A histidine, the second of two side by side in a surface loop, marked the site on inorganic diphosphatase where this nanobody was modelled. The site also included a leucine-bearing helix and a strand with a free backbone edge. Every structure and outcome here was computed, so statements about binding describe the quality of a predicted interface, untested by experiment.

The target sequence was: MSVLVEGVVEWTRGTLDRFVWRGDQVVPYRREAWPAPVNYGCLPGTLNPADQAEVDAVWLGEPLAVGQRVTAVPTGLLTLADGDHKVIFGDLEDHHGGDLLALLAWFPPERGAQLAGPEEAAAWLASLLNSG

The starting nanobody was: QVQLVESGGGMVQPGGSLRLSCAASGFTAKILYDSWVRRAPGKGPEWVSDIRYDTGDTWYADSVKGRFTISRDNAKNTLYLQMNSLKPEDTALYYCARLTEDRGILTLHWGQGTQVTVSS

Here is the predicted structure of the unmutated complex.
């Protein structure tokens, strides 16, 4: 079953100023040394036991505004060895050296990044509700 | 088990040339792309060039286009980067990377890197 999921953008692709979600709005957090290669944020109302924070989200494609709410069906799951997985939205079928390669390269090799499809994303999100 | 090993880095004067090699071994998954990525001191990764495994199509970052050439020797399972007209801003640790797919799972594999230093 495909489920629409709402996220909030915390860090616009290509920018250095990162924001953080505080329950009802995003607020300034810190200036990063490197631009985000993708739009990044979180899924409000979720809890990832790996880091005790909201599940992180990535939106492939054009830059999105900080604080923007986006509702979509997940298209993928970026898995990391430490369990701090990221839910991916947007087109995963572009294998050219665009957003997909930038996303996979964003993490240090020891984190073991892999990218799985929408069925894996749905299953993982469902597992968090059952754990909770 | 899977391994990517870069070689060919070194010191060179501005305007000089180097050829990097990346020997691959142990891969059984489908190969999608081979790539060169560099990390300059105090900077994040910069994607330099790709070659698509099934078509041979190449891509280059604007900063290196016309000066660098990516190529692959399938018989030797080796990726190359020919670097000409080198500039001080090309100084970086250069990594080869391989994107693979296995049953719908995409994985990016990395080598250890080889240092290129361009200085007078």
């Amino acid at each position: 079953m495909s489920v629409l999921v709402e996220g909030v953008v915390e860090w616009t692709r290509g920018t250095l100023d990162r924001f953080v979600w505080r329950g009802d709005q995003v607020v300034p957090y810190r200036r990063e040394a490197w631009p985000a290669p993708v739009n990044y944020g979180c899924l409000p109302g979720t809890l990832n036991p790996a880091d005790q924070a909201e599940v992180d989200a990535v939106w492939l494609g054009e830059p999105l505004a900080v604080g923007q709410r986006v509702t979509a069906v997940p298209t993928g799951l970026l898995t990391l060895a430490d369990g701090d997985h990221k839910v991916i939205f947007g087109d995963l079928e572009d294998h050219h050296g665009g957003d997909l390669l930038a996303l996979l390269a964003w993490f240090p090799p020891e984190r073991g990044a892999q990218l799985a499809g929408p069925e894996e994303a749905a299953a993982w999100l469902a597992s968090l509700l059952n754990s909770g | 088990q899977v391994q990517l090993v870069e070689s060919g880095g070194g010191m060179v004067q501005p305007g000089g040339s180097l050829r990097l090699s990346c020997a691959a071994s142990g891969f059984t998954a489908k190969i999608l792309y081979d790539s060169w990525v560099r990390r300059a001191p105090g900077k994040g990764p910069e994607w330099v060039s790709d070659i698509r495994y099934d078509t041979g199509d190449t891509w280059y970052a604007d900063s290196v286009k016309g000066r660098f050439t990516i190529s692959r020797d399938n018989a030797k399972n080796t990726l190359y980067l020919q670097m000409n007209s080198l500039k001080p801003e090309d100084t970086a640790l250069y990594y080869c990377a391989r994107l693979t797919e296995d049953r719908g799972i995409l994985t990016l594999h990395w080598g250890q890197g080889t240092q290129v230093t361009v200085s007078s």

Residues are numbered sequentially along each chain, without an antibody numbering scheme. At the start, the binder's CDR1 and CDR2 met the target loop at H95, H96 and G97. CDR3 lay along the target strand from Q114 to A116 and, with framework residues W47 and W110, covered the target helix at L101, L104 and A105. Each mutant was made from the parent, meaning the best binder design so far, and compared with it.

The first mutant combined Y33L in CDR1 with L106W in CDR3. Y33 had rested against target H95 and H96 and hydrogen bonded to their backbone, while L106 had touched target L100 and L115, sharing a backbone hydrogen bond with the latter. Predicted binding was about the same, and the parent stayed. L33 left the histidines for target L101, and W106 traded target L100 for L92 while keeping its hold on L115. New hydrophobic contacts may have offset the lost polar ones.

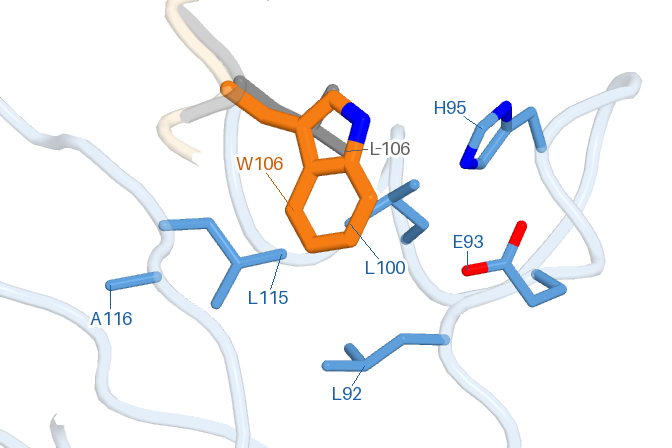
L106W is shown near target L92, L100 and L115, with the old side chain gray, the new one orange and target residues blue. The close-ups each come from a single predicted structure, whose polar contacts are dashed; the text counts only contacts that most of the models share.

T107M replaced a CDR3 threonine that touched and hydrogen bonded to target Q114. The mutant performed on a par with the parent in silico and was not kept. Methionine still lay against Q114 but made no hydrogen bond, so its larger surface perhaps compensated for the missing hydroxyl.

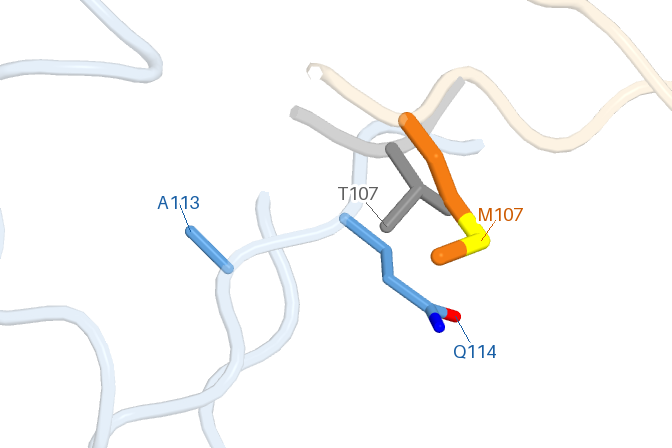
T107M is shown beside target A113 and Q114.

Next came R52D with L106I. R52, in CDR2, had no consistent partner on the target, and L106 sat against target L100 and L115. Predicted binding hardly moved, so the parent was retained. D52 found no stable partner either, and I106 held target L115 but not L100. Binder W47 shifted from target A105 to G97, and binder L108 reached target L101, exchanges that apparently balanced out.

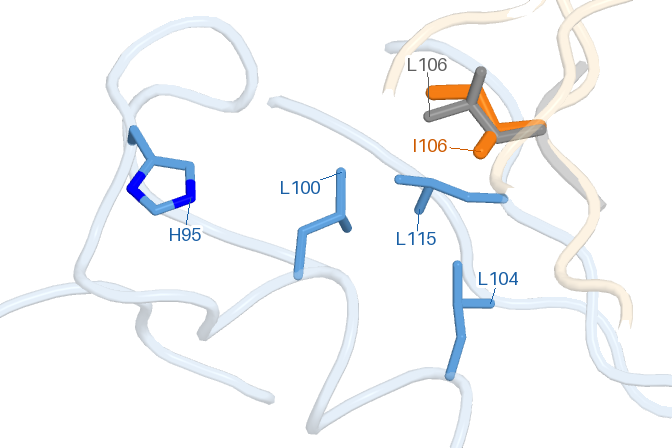
L106I is shown among target H95, L100, L104 and L115.

L106Y changed only that leucine, the neighbour of target L100 and L115. This mutant was predicted to bind worse. The tyrosine kept the backbone bond, reached target L92 and hydrogen bonded to target E93, and binder Y33 picked up target L101. However, binder D50 lost its hydrogen bond to target G97, and framework K43 and W47 left target W34 and A105, respectively. Accommodating the tyrosine may have shifted the whole nanobody, at a cost greater than the local gain.

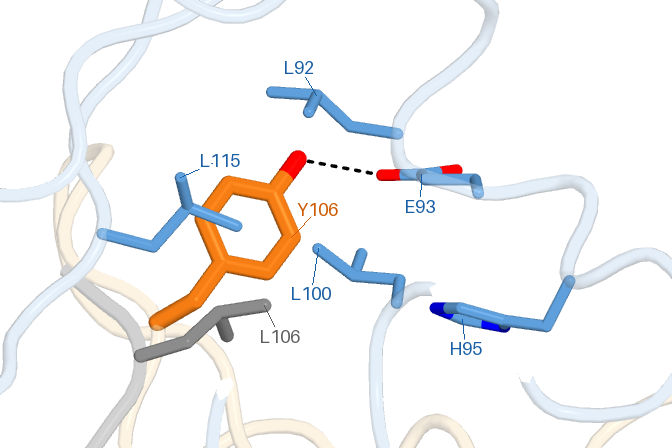
L106Y is shown with target L92, E93, L100 and L115.

L32T altered a CDR1 leucine that only grazed target H95. It made no appreciable difference in silico and was set aside. T32 had no lasting contact, and binder L106 slipped off target L100, suggesting that neither of the old contacts contributed much.

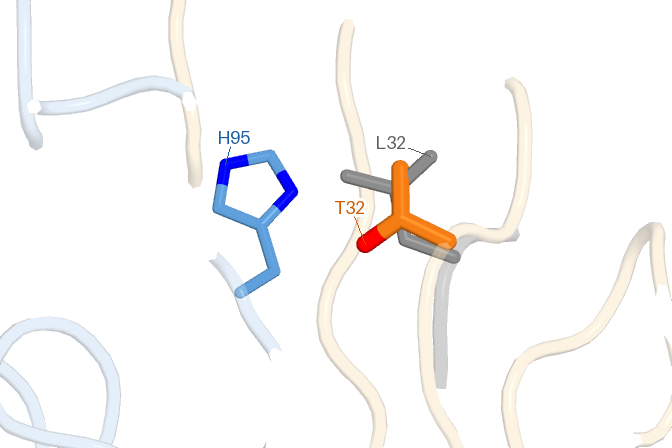
L32T is shown near target H95.

Y33E was then paired with R52D, replacing the tyrosine that lay on target H95 and H96 and the arginine that had no regular partner. The mutant outperformed the parent in silico, and both substitutions were carried forward. E33 hydrogen bonded to both histidines and D52 to H96. Binder W47 moved from the target helix to G97 and G98 in the loop, while binder V37 met target L101. Carboxylates are good acceptors for histidine NH groups, which probably favored this acidic pair. R52D had brought no gain alongside L106I, so it may have needed E33, but neither substitution was tested alone.

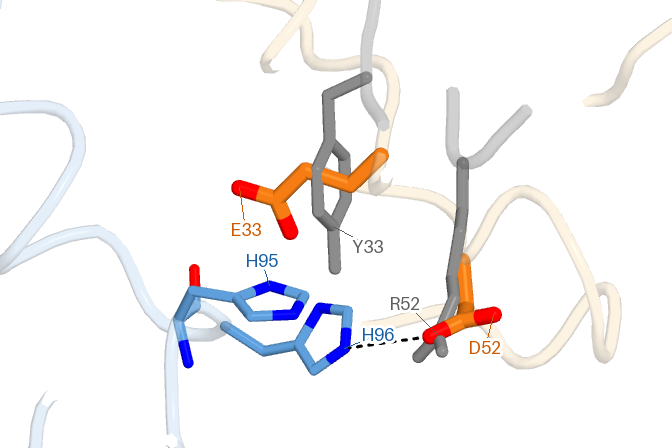
Y33E and R52D are shown with target H95 and H96.

I105F and L106V changed neighbours in CDR3. I105 had lain against target Q114 and A116, and L106 now touched only target L115. The result was a better predicted binder, which became the parent. F105 covered the same target residues, while V106 kept just the backbone bond. Binder L99 replaced V37 against target L101, and target H96 lost its hydrogen bond to binder D52 and its packing with binder E33. A broad ring beside a compact, strand-favoring valine may have fitted the target strand better, though their contributions could not be separated.

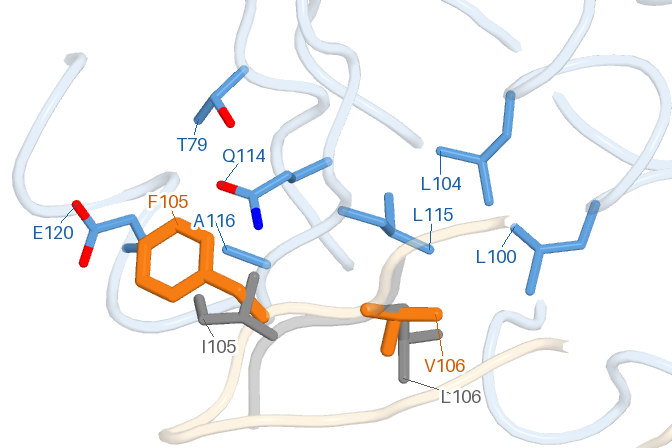
I105F and L106V are shown along target Q114, L115 and A116.

The next mutant carried S35P in CDR1 and G104N in CDR3. S35 had only brushed target L101, and G104 had skimmed target L115, A116 and G117. It was predicted to bind far worse. N104 gained a hydrogen bond to target E120, but P35 had no regular contact, and binder E33 and D50 both lost their hydrogen bonds to target H96. Proline lacks a backbone NH and may have distorted the strand supporting this region, although losing a flexible glycine could also have hurt.

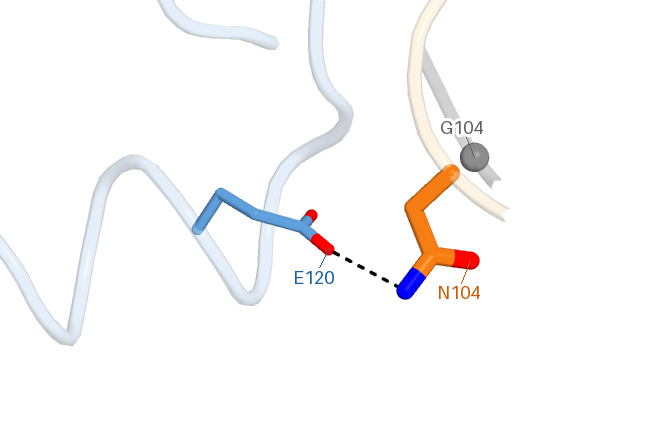
G104N is shown beside target E120.

L108D replaced a CDR3 leucine that lay across target L101, L104 and A105. The mutant was predicted to bind better and took over as parent. D108 touched only L104, while binder A97 and W110 now closed onto target L101. Aspartate is an unexpected partner for a hydrophobic helix, and no new polar bond explained the gain. Possibly the smaller side chain let its neighbours settle closer.

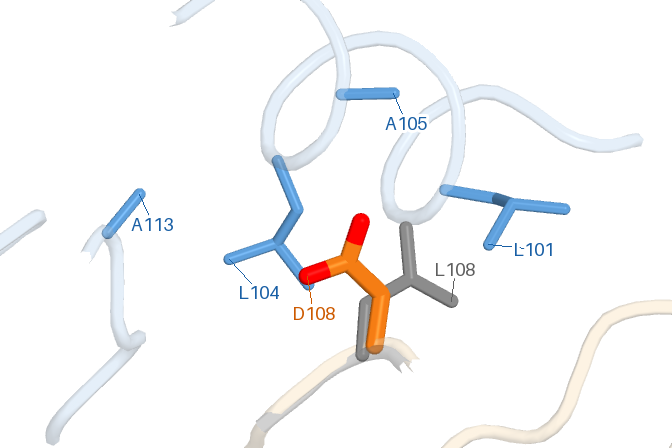
L108D is shown with target L101, L104, A105 and A113.

W59Y and T107G were tried together. W59, in CDR2, had leaned on and hydrogen bonded to target H96, and T107 had hydrogen bonded to target Q114. The pair underperformed in silico. Y59 stayed against H96 without the bond, and G107 made only a glancing contact with target L104. Either missing hydrogen bond could have mattered, as could the extra flexibility of glycine.

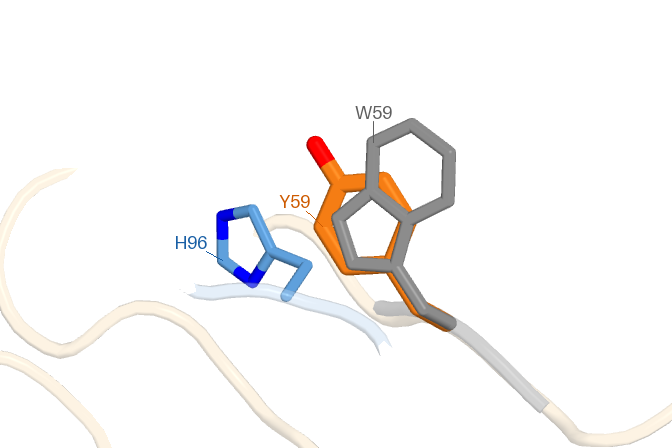
W59Y is shown next to target H96.

V106R exchanged a valine whose only contact was its backbone bond to target L115. This gave a poorer predicted binder. The arginine preserved that bond, formed a salt bridge with target E93 and hydrogen bonded to the backbone of target L92, yet binder L99 came away from target L101. As with L106Y, reaching E93 coincided with a loss elsewhere, and the new polar bonds may not have repaid the cost of ordering and desolvating a long side chain.

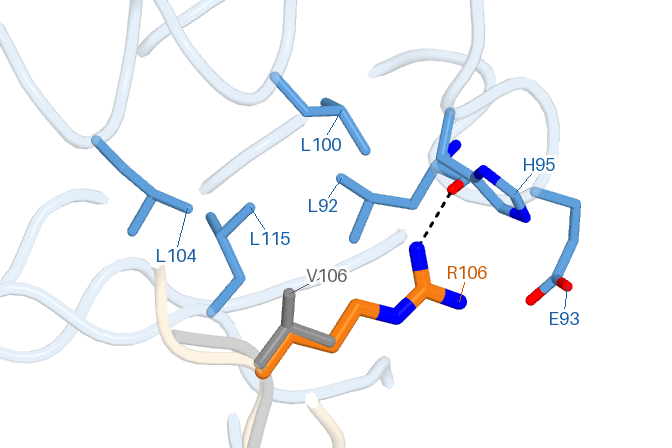
V106R is shown among target L92, E93, L100 and L115.

T107H returned to the threonine that hydrogen bonded to target Q114. Predicted binding was much worse. H107 touched Q114 without bonding to it, and binder V106 gained side contact with target L115. The lost bond seemed an incomplete explanation, since methionine had been tolerated in an earlier parent. A rigid ring may have fitted less easily, or the remodelled CDR3 may have depended more on threonine.

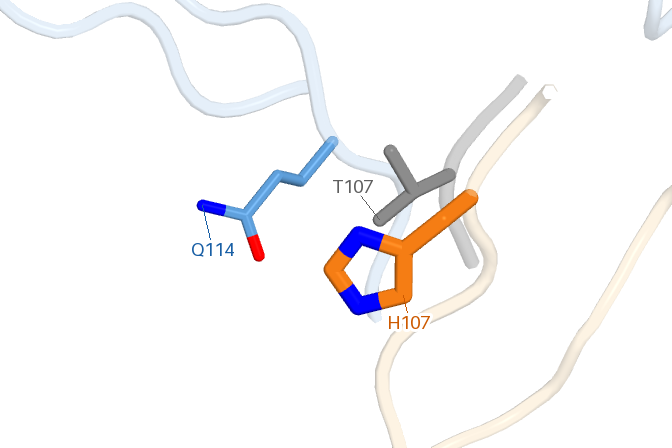
T107H is shown beside target Q114.

D52E and F105I lengthened the aspartate touching target H96 and restored isoleucine where phenylalanine covered target Q114 and A116. The mutant was predicted to bind worse than the parent. E52 reached both target histidines and I105 kept the ring's partners, but binder T107 lost its hydrogen bond to Q114. Phenylalanine may have helped position that glutamine, though D52E could equally have been responsible for the decline.

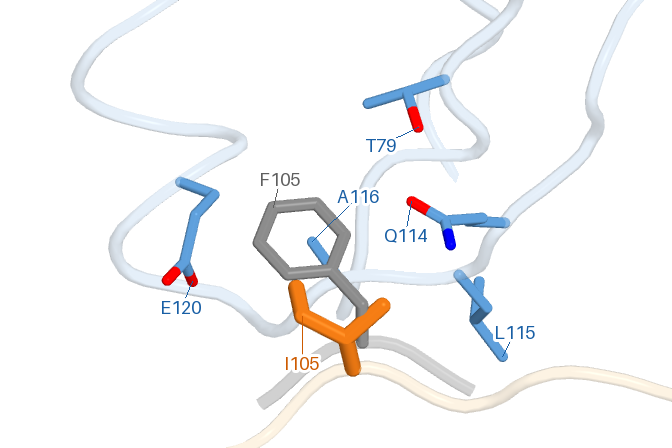
F105I is shown with target T79, Q114, A116 and E120.

S35G removed the small side chain that lightly touched target L101. It underperformed by a wide margin in silico. G35 remained at the fringe of L101, but framework P45 and W47 moved onto the target helix, and binder D50 lost its bond to the backbone of target G97. Such a large effect from a marginal contact suggested that serine helped maintain the shape of the binder's own surface.

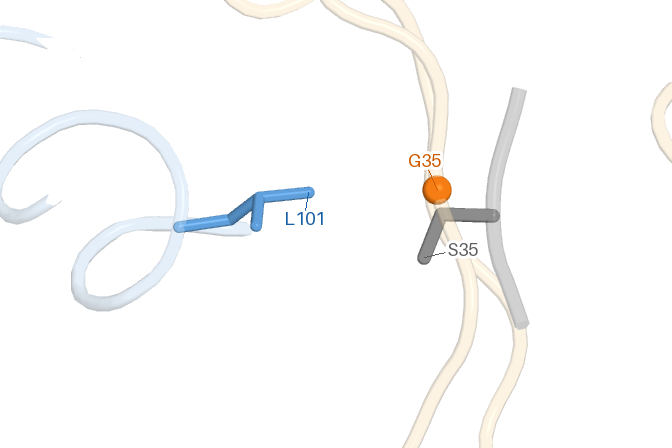
S35G is shown near target L101.

D52L was combined with V106Y, changing the aspartate beside target H96 and the valine bonded through its backbone to target L115. A far poorer predicted binder resulted. Y106 kept that bond and contacted target L92, L100 and L115, and binder W47 and D50 found new partners. However, L52 scarcely reached the histidines, binder E33 lost its bond to target H95, and binder F105 left target Q114. A less acidic patch and a bulky residue at 106 were both plausible causes.

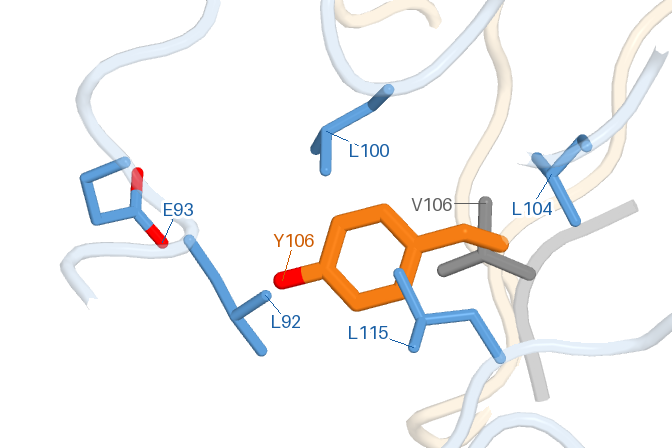
V106Y, made together with D52L, is shown among target L92, L100 and L115.

E33Y and D108L restored two starting residues. E33 had hydrogen bonded to target H95 and H96, and D108 had touched target L104. In silico, the mutant fell far short of the parent. Y33 merely rested on H95, and although L108 regained target L101 and A105, binder A97 and L99 both lost L101. This was consistent with the earlier gains at these positions, without showing which reversal cost more.

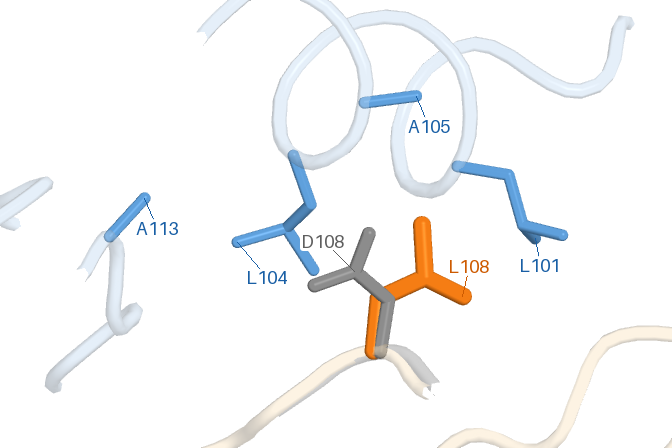
D108L is shown with target L101, L104, A105 and A113.

S35K and V106Y replaced the serine at the edge of target L101 and the valine paired with the backbone of target L115. This mutant was predicted to bind far worse. It could not be placed reliably on the target, so no contacts were available to explain the result. Both positions had featured in earlier losses, and the larger side chains may simply have lacked room.

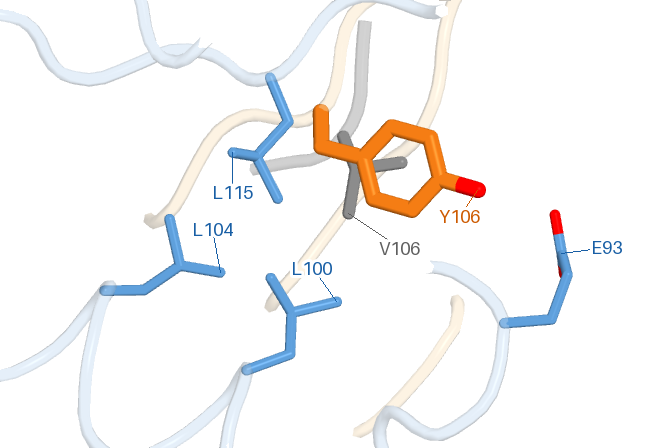
V106Y, made together with S35K, is shown near target E93, L100, L104 and L115.

The best design overall was the parent established by L108D, carrying Y33E, R52D, I105F, L106V and L108D. It was predicted to bind far better than the starting nanobody, and its interface was modelled with confidence.

Its sequence was: QVQLVESGGGMVQPGGSLRLSCAASGFTAKILEDSWVRRAPGKGPEWVSDIDYDTGDTWYADSVKGRFTISRDNAKNTLYLQMNSLKPEDTALYYCARLTEDRGFVTDHWGQGTQVTVSS

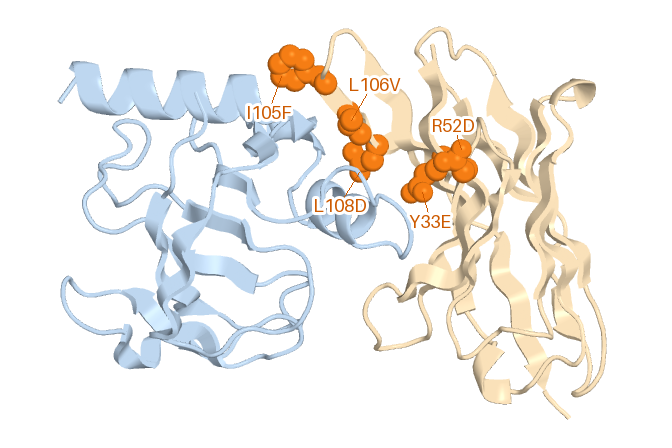
The final complex is shown with the target pale blue, the binder pale orange and the side chains that differ from the start as orange spheres.

Taken together, the predictions favored a binder that surrounded target H95 and H96 with acidic and hydrogen-bonding side chains, namely E33, D50, D52 and W59, with W47 against target G97 and G98. Along the target strand, they favored an aromatic binder residue at 105 over Q114 and A116, a compact one at 106 bonded through its backbone to L115, and threonine at 107 bonded to Q114. At the target helix, they preferred aspartate to leucine at binder position 108, leaving binder A97, L99 and W110 to cover target L101.

The predictions argued against replacing binder S35, putting tyrosine or arginine at 106, or putting histidine at 107. Mutants that disturbed the final set of residues around the histidines also fared worse, though each carried a second substitution. Extra bonds to target E93 or E120 never came with a predicted improvement, and the favored designs were those that kept the loop, strand and helix engaged together.